# Shaping a nanobody against a tail fiber protein

The target is a tail fiber protein, or possibly one domain of it: MKQALLTSYVKATGKRGSRIKVTGGINSAMYPFDSAISVEENHAVAAGHYVYEMNKMRGGDGRVWTITDGGSTPDTNGYAFIITLGTV

The starting nanobody, numbered sequentially along its chain: QVQLQESGGGLVQAGGSLRLSCAASGRNLKFFLLGWYRQAPGKERELVATISHFGSTDYADSVRGRFTIARDNAKNTVYLQMNSLNPEDTAVYYCNAYNLYGASDGPLDYWGQGTQVTVSS

Co-folded model of the target and the binder:
């Protein structure tokens, strides 16, 4: 089974620094932007952290989500990641 | 390949403290989510604490306020400071390194062999 995650950059506000938003099927999450690493690395590790949280909430069947592909979105403000459910 | 080696476990009286260390070799852990898990006899392994690549931490409710996770990327090491220990903390403690880039360049995560922590009353 496959799904897509979308990531996007969210600029700083008066209350919070810049972030990467990761959007899944029915929810989203925010992760701090780290200026010490590249833009691509920021999006990839944010997506990886989102998948970690998805897997933490899974039970029972021995399958886990993994990131199996990805690329920048057409507007270059974000990335799409393909996640695949399977055994590892 | 990543190899993880825990140390710092032992026997301690209730109310005491221990500091666990987990040293990695083989790879730099810069883009790994690092964590400590524990398993008491007859129970499932449970998450204790995690620390992200940018230093954000999360704790199981049972240890929040008593345990502190930290990472030292220059030493390729993650630590768990455990204070106010009680007998319910008795378990084998495992270090975990989770690759945030996914599985394309190796296993999704790596585990140490564990270190025993025993808290006497």
């Amino acid at each position: 089974m496959k799904q897509a995650l979308l990531t996007s950059y969210v600029k700083a506000t008066g209350k919070r620094g810049s972030r990467i938003k990761v959007t899944g099927g029915i929810n989203s999450a925010m992760y701090p932007f780290d200026s010490a690493i590249s833009v691509e690395e920021n999006h990839a590790v944010a997506a990886g952290h989102y998948v970690y949280e998805m897997n933490k909430m899974r039970g029972g069947d021995g399958r886990v989500w993994t990131i199996t592909d990805g690329g920048s979105t057409p507007d270059t403000n974000g990335y799409a990641f393909i996640i695949t459910l399977g055994t590892v | 390949q990543v190899q993880l080696q825990e140390s710092g476990g032992g026997l301690v009286q209730a109310g005491g403290s221990l500091r666990l260390s987990c040293a990695a070799s083989g790879r730099n852990l810069k883009f790994f989510l690092l964590g400590w898990y524990r398993q008491a006899p007859g129970k499932e392994r449970e998450l204790v604490a995690t620390i992200s690549h940018f230093g954000s931490t999360d704790y199981a409710d049972s240890v929040r306020g008593r345990f502190t996770i930290a990472r030292d990327n220059a030493k390729n090491t993650v630590y768990l400071q455990m204070n106010s220990l009680n007998p319910e903390d008795t378990a084998v403690y495992y270090c975990n390194a989770y690759n945030l880039y996914g599985a394309s360049d190796g296993p999704l995560d790596y585990w140490g062999q564990g270190t025993q922590v025993t808290v006497s009353s």

All structures and binding effects described here come from computational prediction, not from measurement.

## 1. Y98S

Y98S is predicted to be very harmful. In the starting design, our first incumbent, Tyr98 of the binder's CDR3 loop rests against target Tyr52. With serine, the nanobody cannot be placed reliably on the target. Serine keeps a hydroxyl but has no ring, so lost aromatic packing is the likely cause.

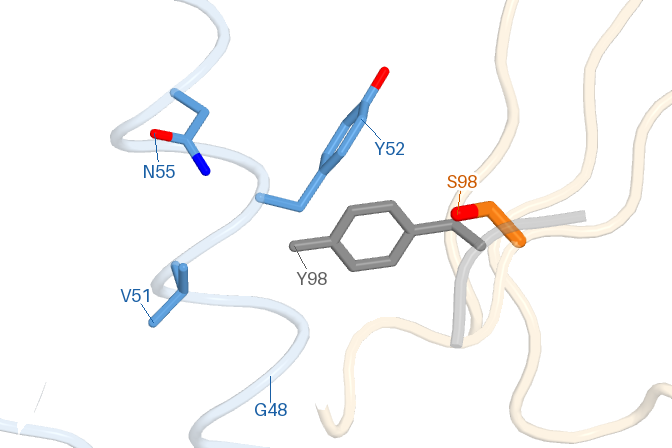
Y98S, with the old side chain in gray, the new one in orange, and target Gly48, Val51, Tyr52 and Asn55 in blue. Only one of the repeated predictions is pictured each time, with dashes for its possible hydrogen bonds; the text counts only contacts that most of the models share.

## 2. F31N

Computed binding goes down with F31N in CDR1. Binder Phe31 covers target Ile37, Glu41 and Val45, while the variant has no dependable binding geometry. Small, polar asparagine probably makes a poor partner for this largely hydrophobic patch.

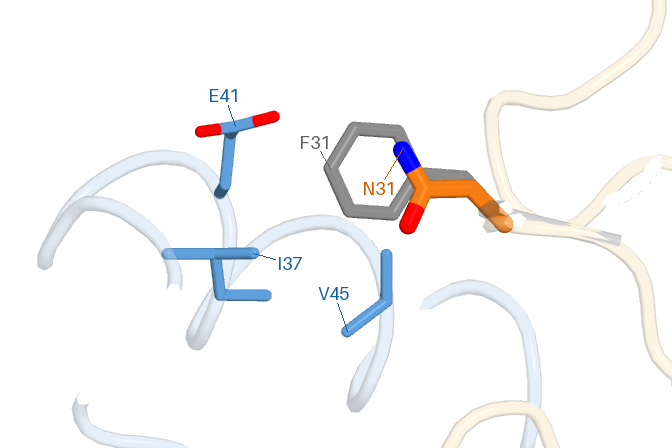
F31N beside target Ile37, Glu41 and Val45.

## 3. K30Q/L100F

The K30Q/L100F variant is predicted to bind much worse. Lys30 in CDR1 only grazes target Ile37, whereas Leu100 in CDR3 nestles against helical target residues Val45, Gly48 and His49. Phenylalanine may be too bulky there, but the variant's placement is uncertain and neither substitution is tested alone.

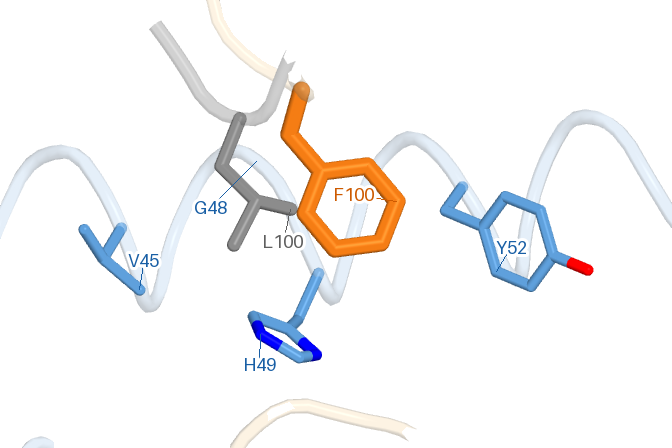
L100F with target Val45, Gly48, His49 and Tyr52.

## 4. H53W/Y98I

With H53W/Y98I, computed binding drops sharply. In the incumbent, His53 in CDR2 touches target Val45 and binder Tyr98 meets target Tyr52. The variant yields no convincing complex, which could reflect crowding by tryptophan, loss of the ring at 98, or both.

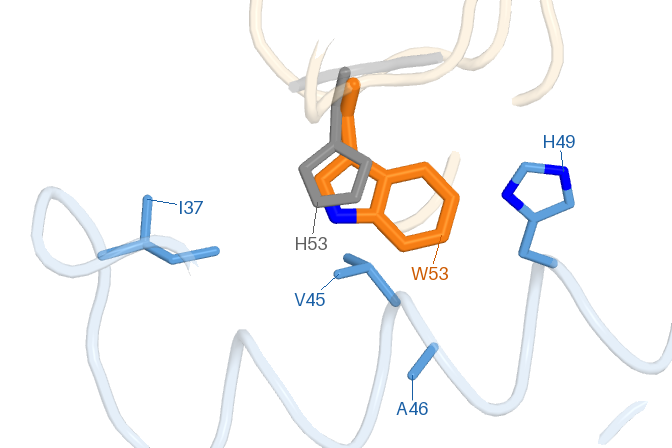
H53W overlaid on the incumbent's pose, near target Ile37, Val45, Ala46 and His49.

## 5. L100N

L100N is predicted to do substantial harm. Leucine's fit against target Val45, Gly48 and His49 gives way to an unresolved binding mode. Asparagine is close to leucine in size but polar, which suggests that this stretch of helix needs a hydrophobic partner.

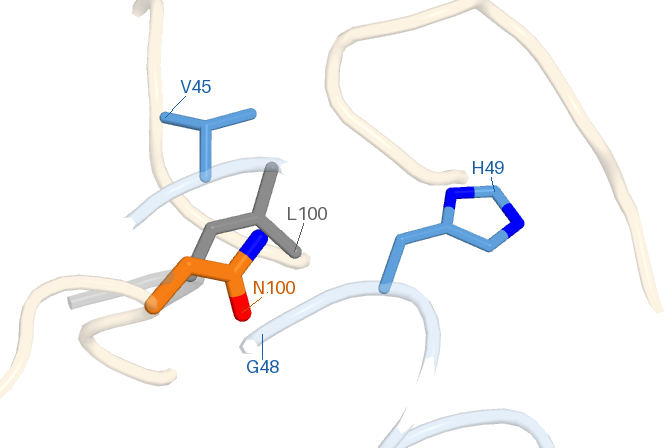
L100N facing target Val45, Gly48 and His49.

## 6. F54Y

F54Y in CDR2 is predicted to be helpful. Binder Phe54 leans on target Pro32, and tyrosine keeps that contact while also engaging target Tyr31. Aromatic rings pack well against proline and each other, so the broader contact plausibly explains the gain. This variant becomes the incumbent.

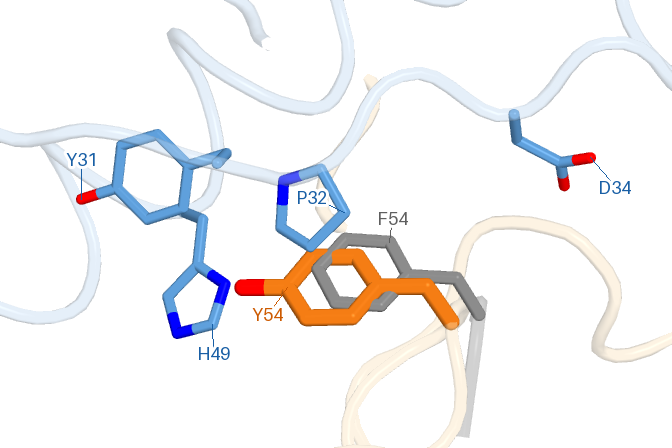
F54Y among target Tyr31, Pro32, Asp34 and His49.

## 7. L100M

Computed binding falls steeply with L100M. Methionine is hydrophobic, yet no trustworthy arrangement replaces leucine's contacts with target Val45, Gly48 and His49. Shape seems to matter too: branched leucine may fill the hollow over the glycine better than a flexible, unbranched chain does.

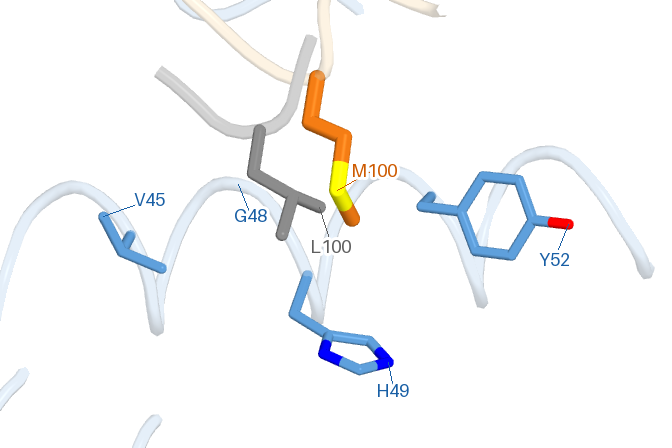
L100M next to target Val45, Gly48, His49 and Tyr52.

## 8. L100Q

The L100Q variant is predicted to bind far worse than the incumbent. Its position on the target is unclear. Glutamine has neither leucine's shape nor its nonpolar character, and both probably count against target Val45, Gly48 and His49.

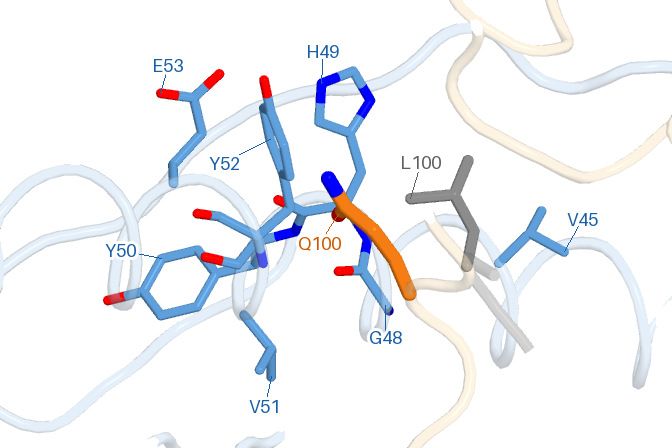
L100Q superimposed on the incumbent's pose, with target residues including Val45, Gly48, His49 and Tyr52.

## 9. L100H/Y101Q

Together, L100H/Y101Q are predicted to be strongly harmful. These CDR3 neighbors lie along the target helix, with Tyr101 on target Glu41, Ala44 and Val45, next to the leucine's site. The polar replacements leave no well-defined complex, presumably because packing is lost. Other substitutions at 100 are damaging alone, so this says little about Y101Q itself.

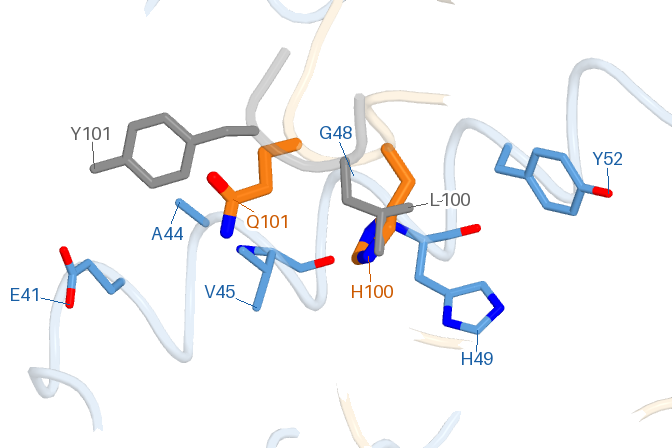
L100H/Y101Q laid over the incumbent's pose, beside target Glu41, Ala44, Val45, Gly48, His49 and Tyr52.

## 10. F31I

F31I lowers computed binding. Isoleucine retains the contact with target Val45 but loses those with Ile37 and Glu41. Binder Lys30 gains a hydrogen bond to the backbone of target Ala36, evidently too little to compensate. Together with F31N, this suggests that the patch needs the reach of a broad ring.

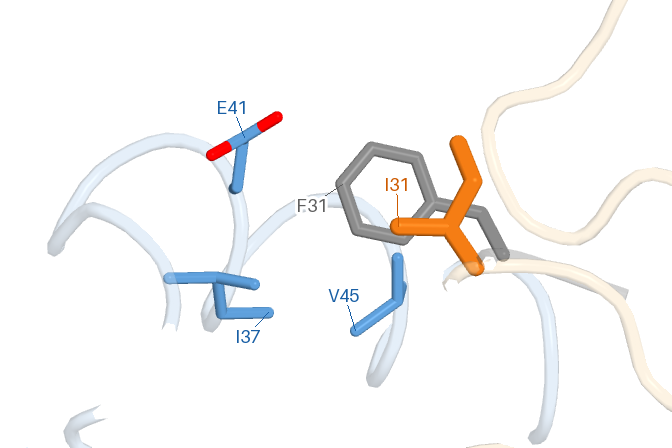
F31I against target Ile37, Glu41 and Val45.

## 11. Y54F/Y98R

Y54F/Y98R is predicted to bind much worse. It reverts the binder tyrosine that meets target Tyr31 and Pro32, and replaces the ring on target Tyr52 with a flexible, charged chain. The new contacts cannot be assigned reliably. Both substitutions may contribute, as the earlier variants at these positions suggest.

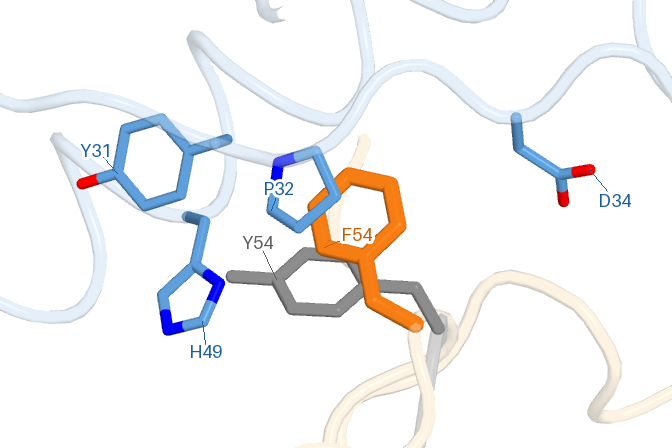
Y54F mapped onto the incumbent's pose, with target Tyr31, Pro32, Asp34 and His49.

## 12. N28S/H53M

Computed binding goes down for N28S/H53M. Asn28 in CDR1 has no consistent target contact, while binder His53 sits against target Val45. That makes losing the histidine the more obvious suspect, but the substitutions come together and the variant's geometry is in doubt.

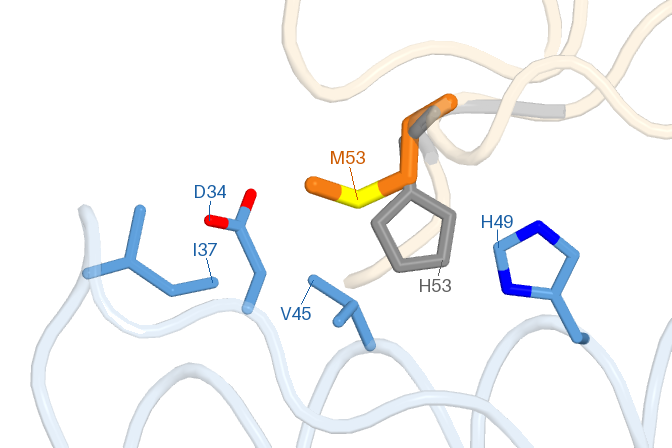
H53M near target Asp34, Ile37, Val45 and His49.

## 13. S52R

S52R in CDR2 is predicted to be harmful. Binder Ser52 just brushes target His49, and the arginine variant settles into no clear orientation. There may be too little room for a long, charged side chain, though the contacts do not establish a cause.

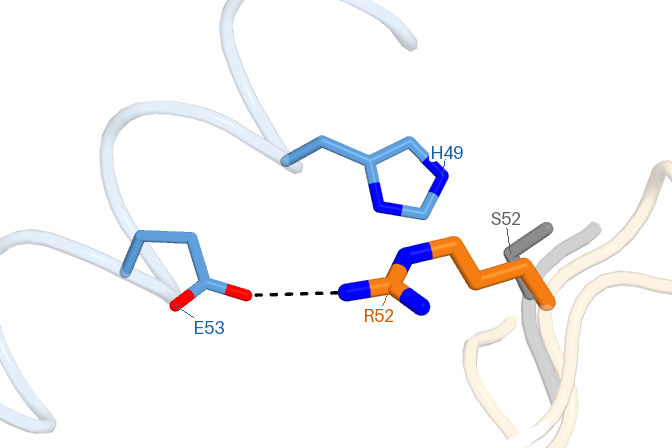
S52R alongside target His49 and Glu53.

## 14. G102Y

Computed binding goes up markedly with G102Y in CDR3. Glycine hardly reaches target Ile67, whereas tyrosine lies against Ala44 on the target helix and Ile67, Asp69 and Phe81 on its strands. The ring appears to cover a partly hydrophobic surface that was left unused. Next door, binder Tyr101 gains packing and a hydrogen bond with target Glu40. The new incumbent carries F54Y/G102Y.

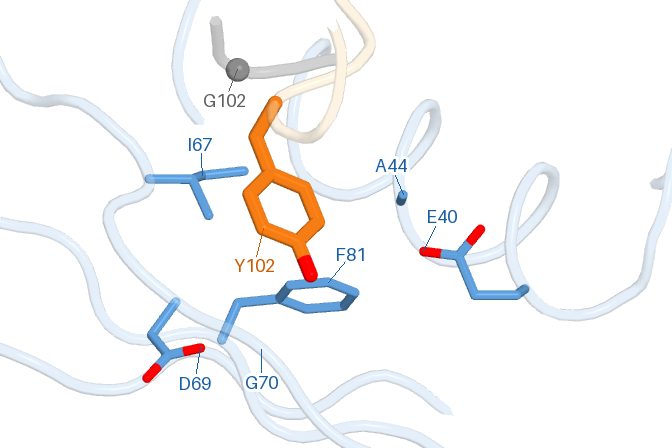
G102Y with target Glu40, Ala44, Ile67, Asp69, Gly70 and Phe81.

## 15. L33N/T50A

The L33N/T50A variant is predicted to bind better. Leu33 in CDR1 contacts target His49 and Tyr52. Asparagine stays against the tyrosine and forms a hydrogen bond to the histidine, a natural partner for an amide. Position 50 in CDR2 only skims target Tyr52, before and after.

Elsewhere, binder Lys30 settles onto target Ile37, binder His53 hydrogen-bonds to target Asp34, and binder Tyr102 reaches target Gly70, while binder Tyr101 loses target Val45. The new hydrogen bonds may explain the gain, but neither substitution can be credited alone. Both pass into the incumbent.

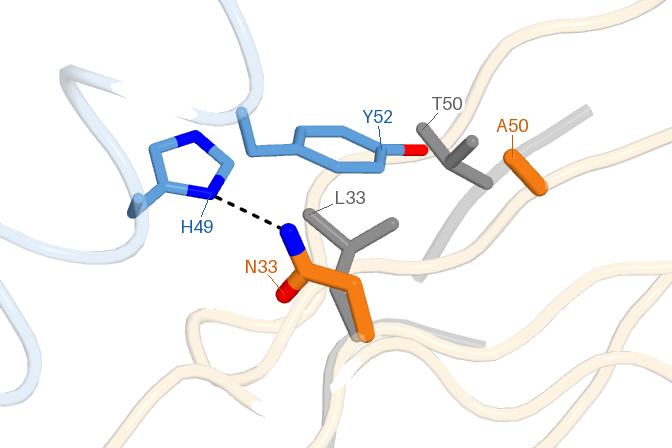
L33N/T50A beside target His49 and Tyr52.

## 16. Y54F/Y102G

Y54F/Y102G is predicted to be highly harmful. In the incumbent, binder Tyr54 touches target Tyr31, Pro32 and His49 and hydrogen-bonds to the backbone of Ala46. Binder Tyr102 covers target Ala44, Ile67, Asp69, Gly70 and Phe81 and hydrogen-bonds to the Gly70 backbone. Reverting both leaves no reliably modelled complex, consistent with the predicted benefit of each tyrosine when introduced alone.

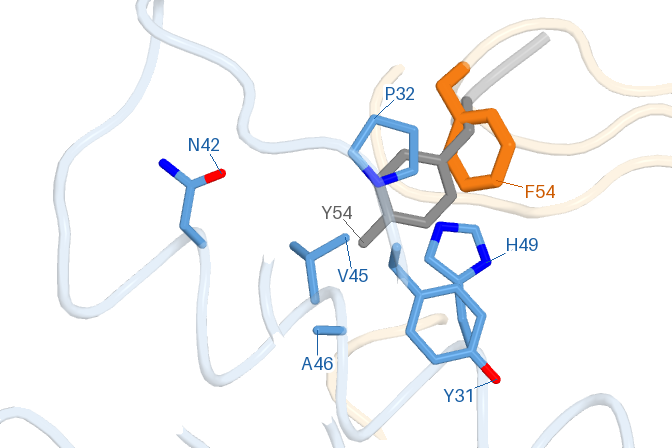
Y54F amid target Tyr31, Pro32, Asn42, Val45, Ala46 and His49.

## The resulting design

The best design is variant 15, carrying L33N/T50A/F54Y/G102Y. It is predicted to bind far better than the starting nanobody, and its interface is modelled with confidence.

Its sequence: QVQLQESGGGLVQAGGSLRLSCAASGRNLKFFNLGWYRQAPGKERELVAAISHYGSTDYADSVRGRFTIARDNAKNTVYLQMNSLNPEDTAVYYCNAYNLYYASDGPLDYWGQGTQVTVSS

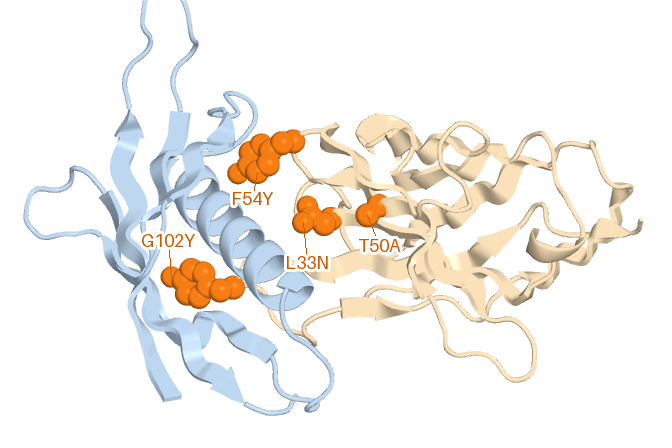
The whole final complex, with the target in pale blue, the binder in pale orange, and the L33N/T50A/F54Y/G102Y side chains as orange spheres.

## What this target wants from a binder

The predictions favor close packing along the target helix. That means a broad ring at binder position 31 over target Ile37, Glu41 and Val45, leucine at 100 over target Val45, Gly48 and His49, and tyrosine at 98 against target Tyr52. They also favor tyrosines that extend the interface onto the strands: at 54, toward target Tyr31 and Pro32, and especially at 102, toward target Ile67 and Phe81.

Polar contacts complete the preferred model. Binder Asn33, introduced together with Ala50, pairs with target His49, while binder His53, Tyr101 and Asp58 pair with target Asp34, Glu40 and Lys56, respectively. The last is a salt bridge, and none of these contacts is tested in isolation.

The predictions argue against giving up the rings at 31, 98 or 102, or putting arginine at binder position 52. They also favor leaving Leu100 alone, since every variant that replaces it, even with hydrophobic methionine, is predicted to bind far worse.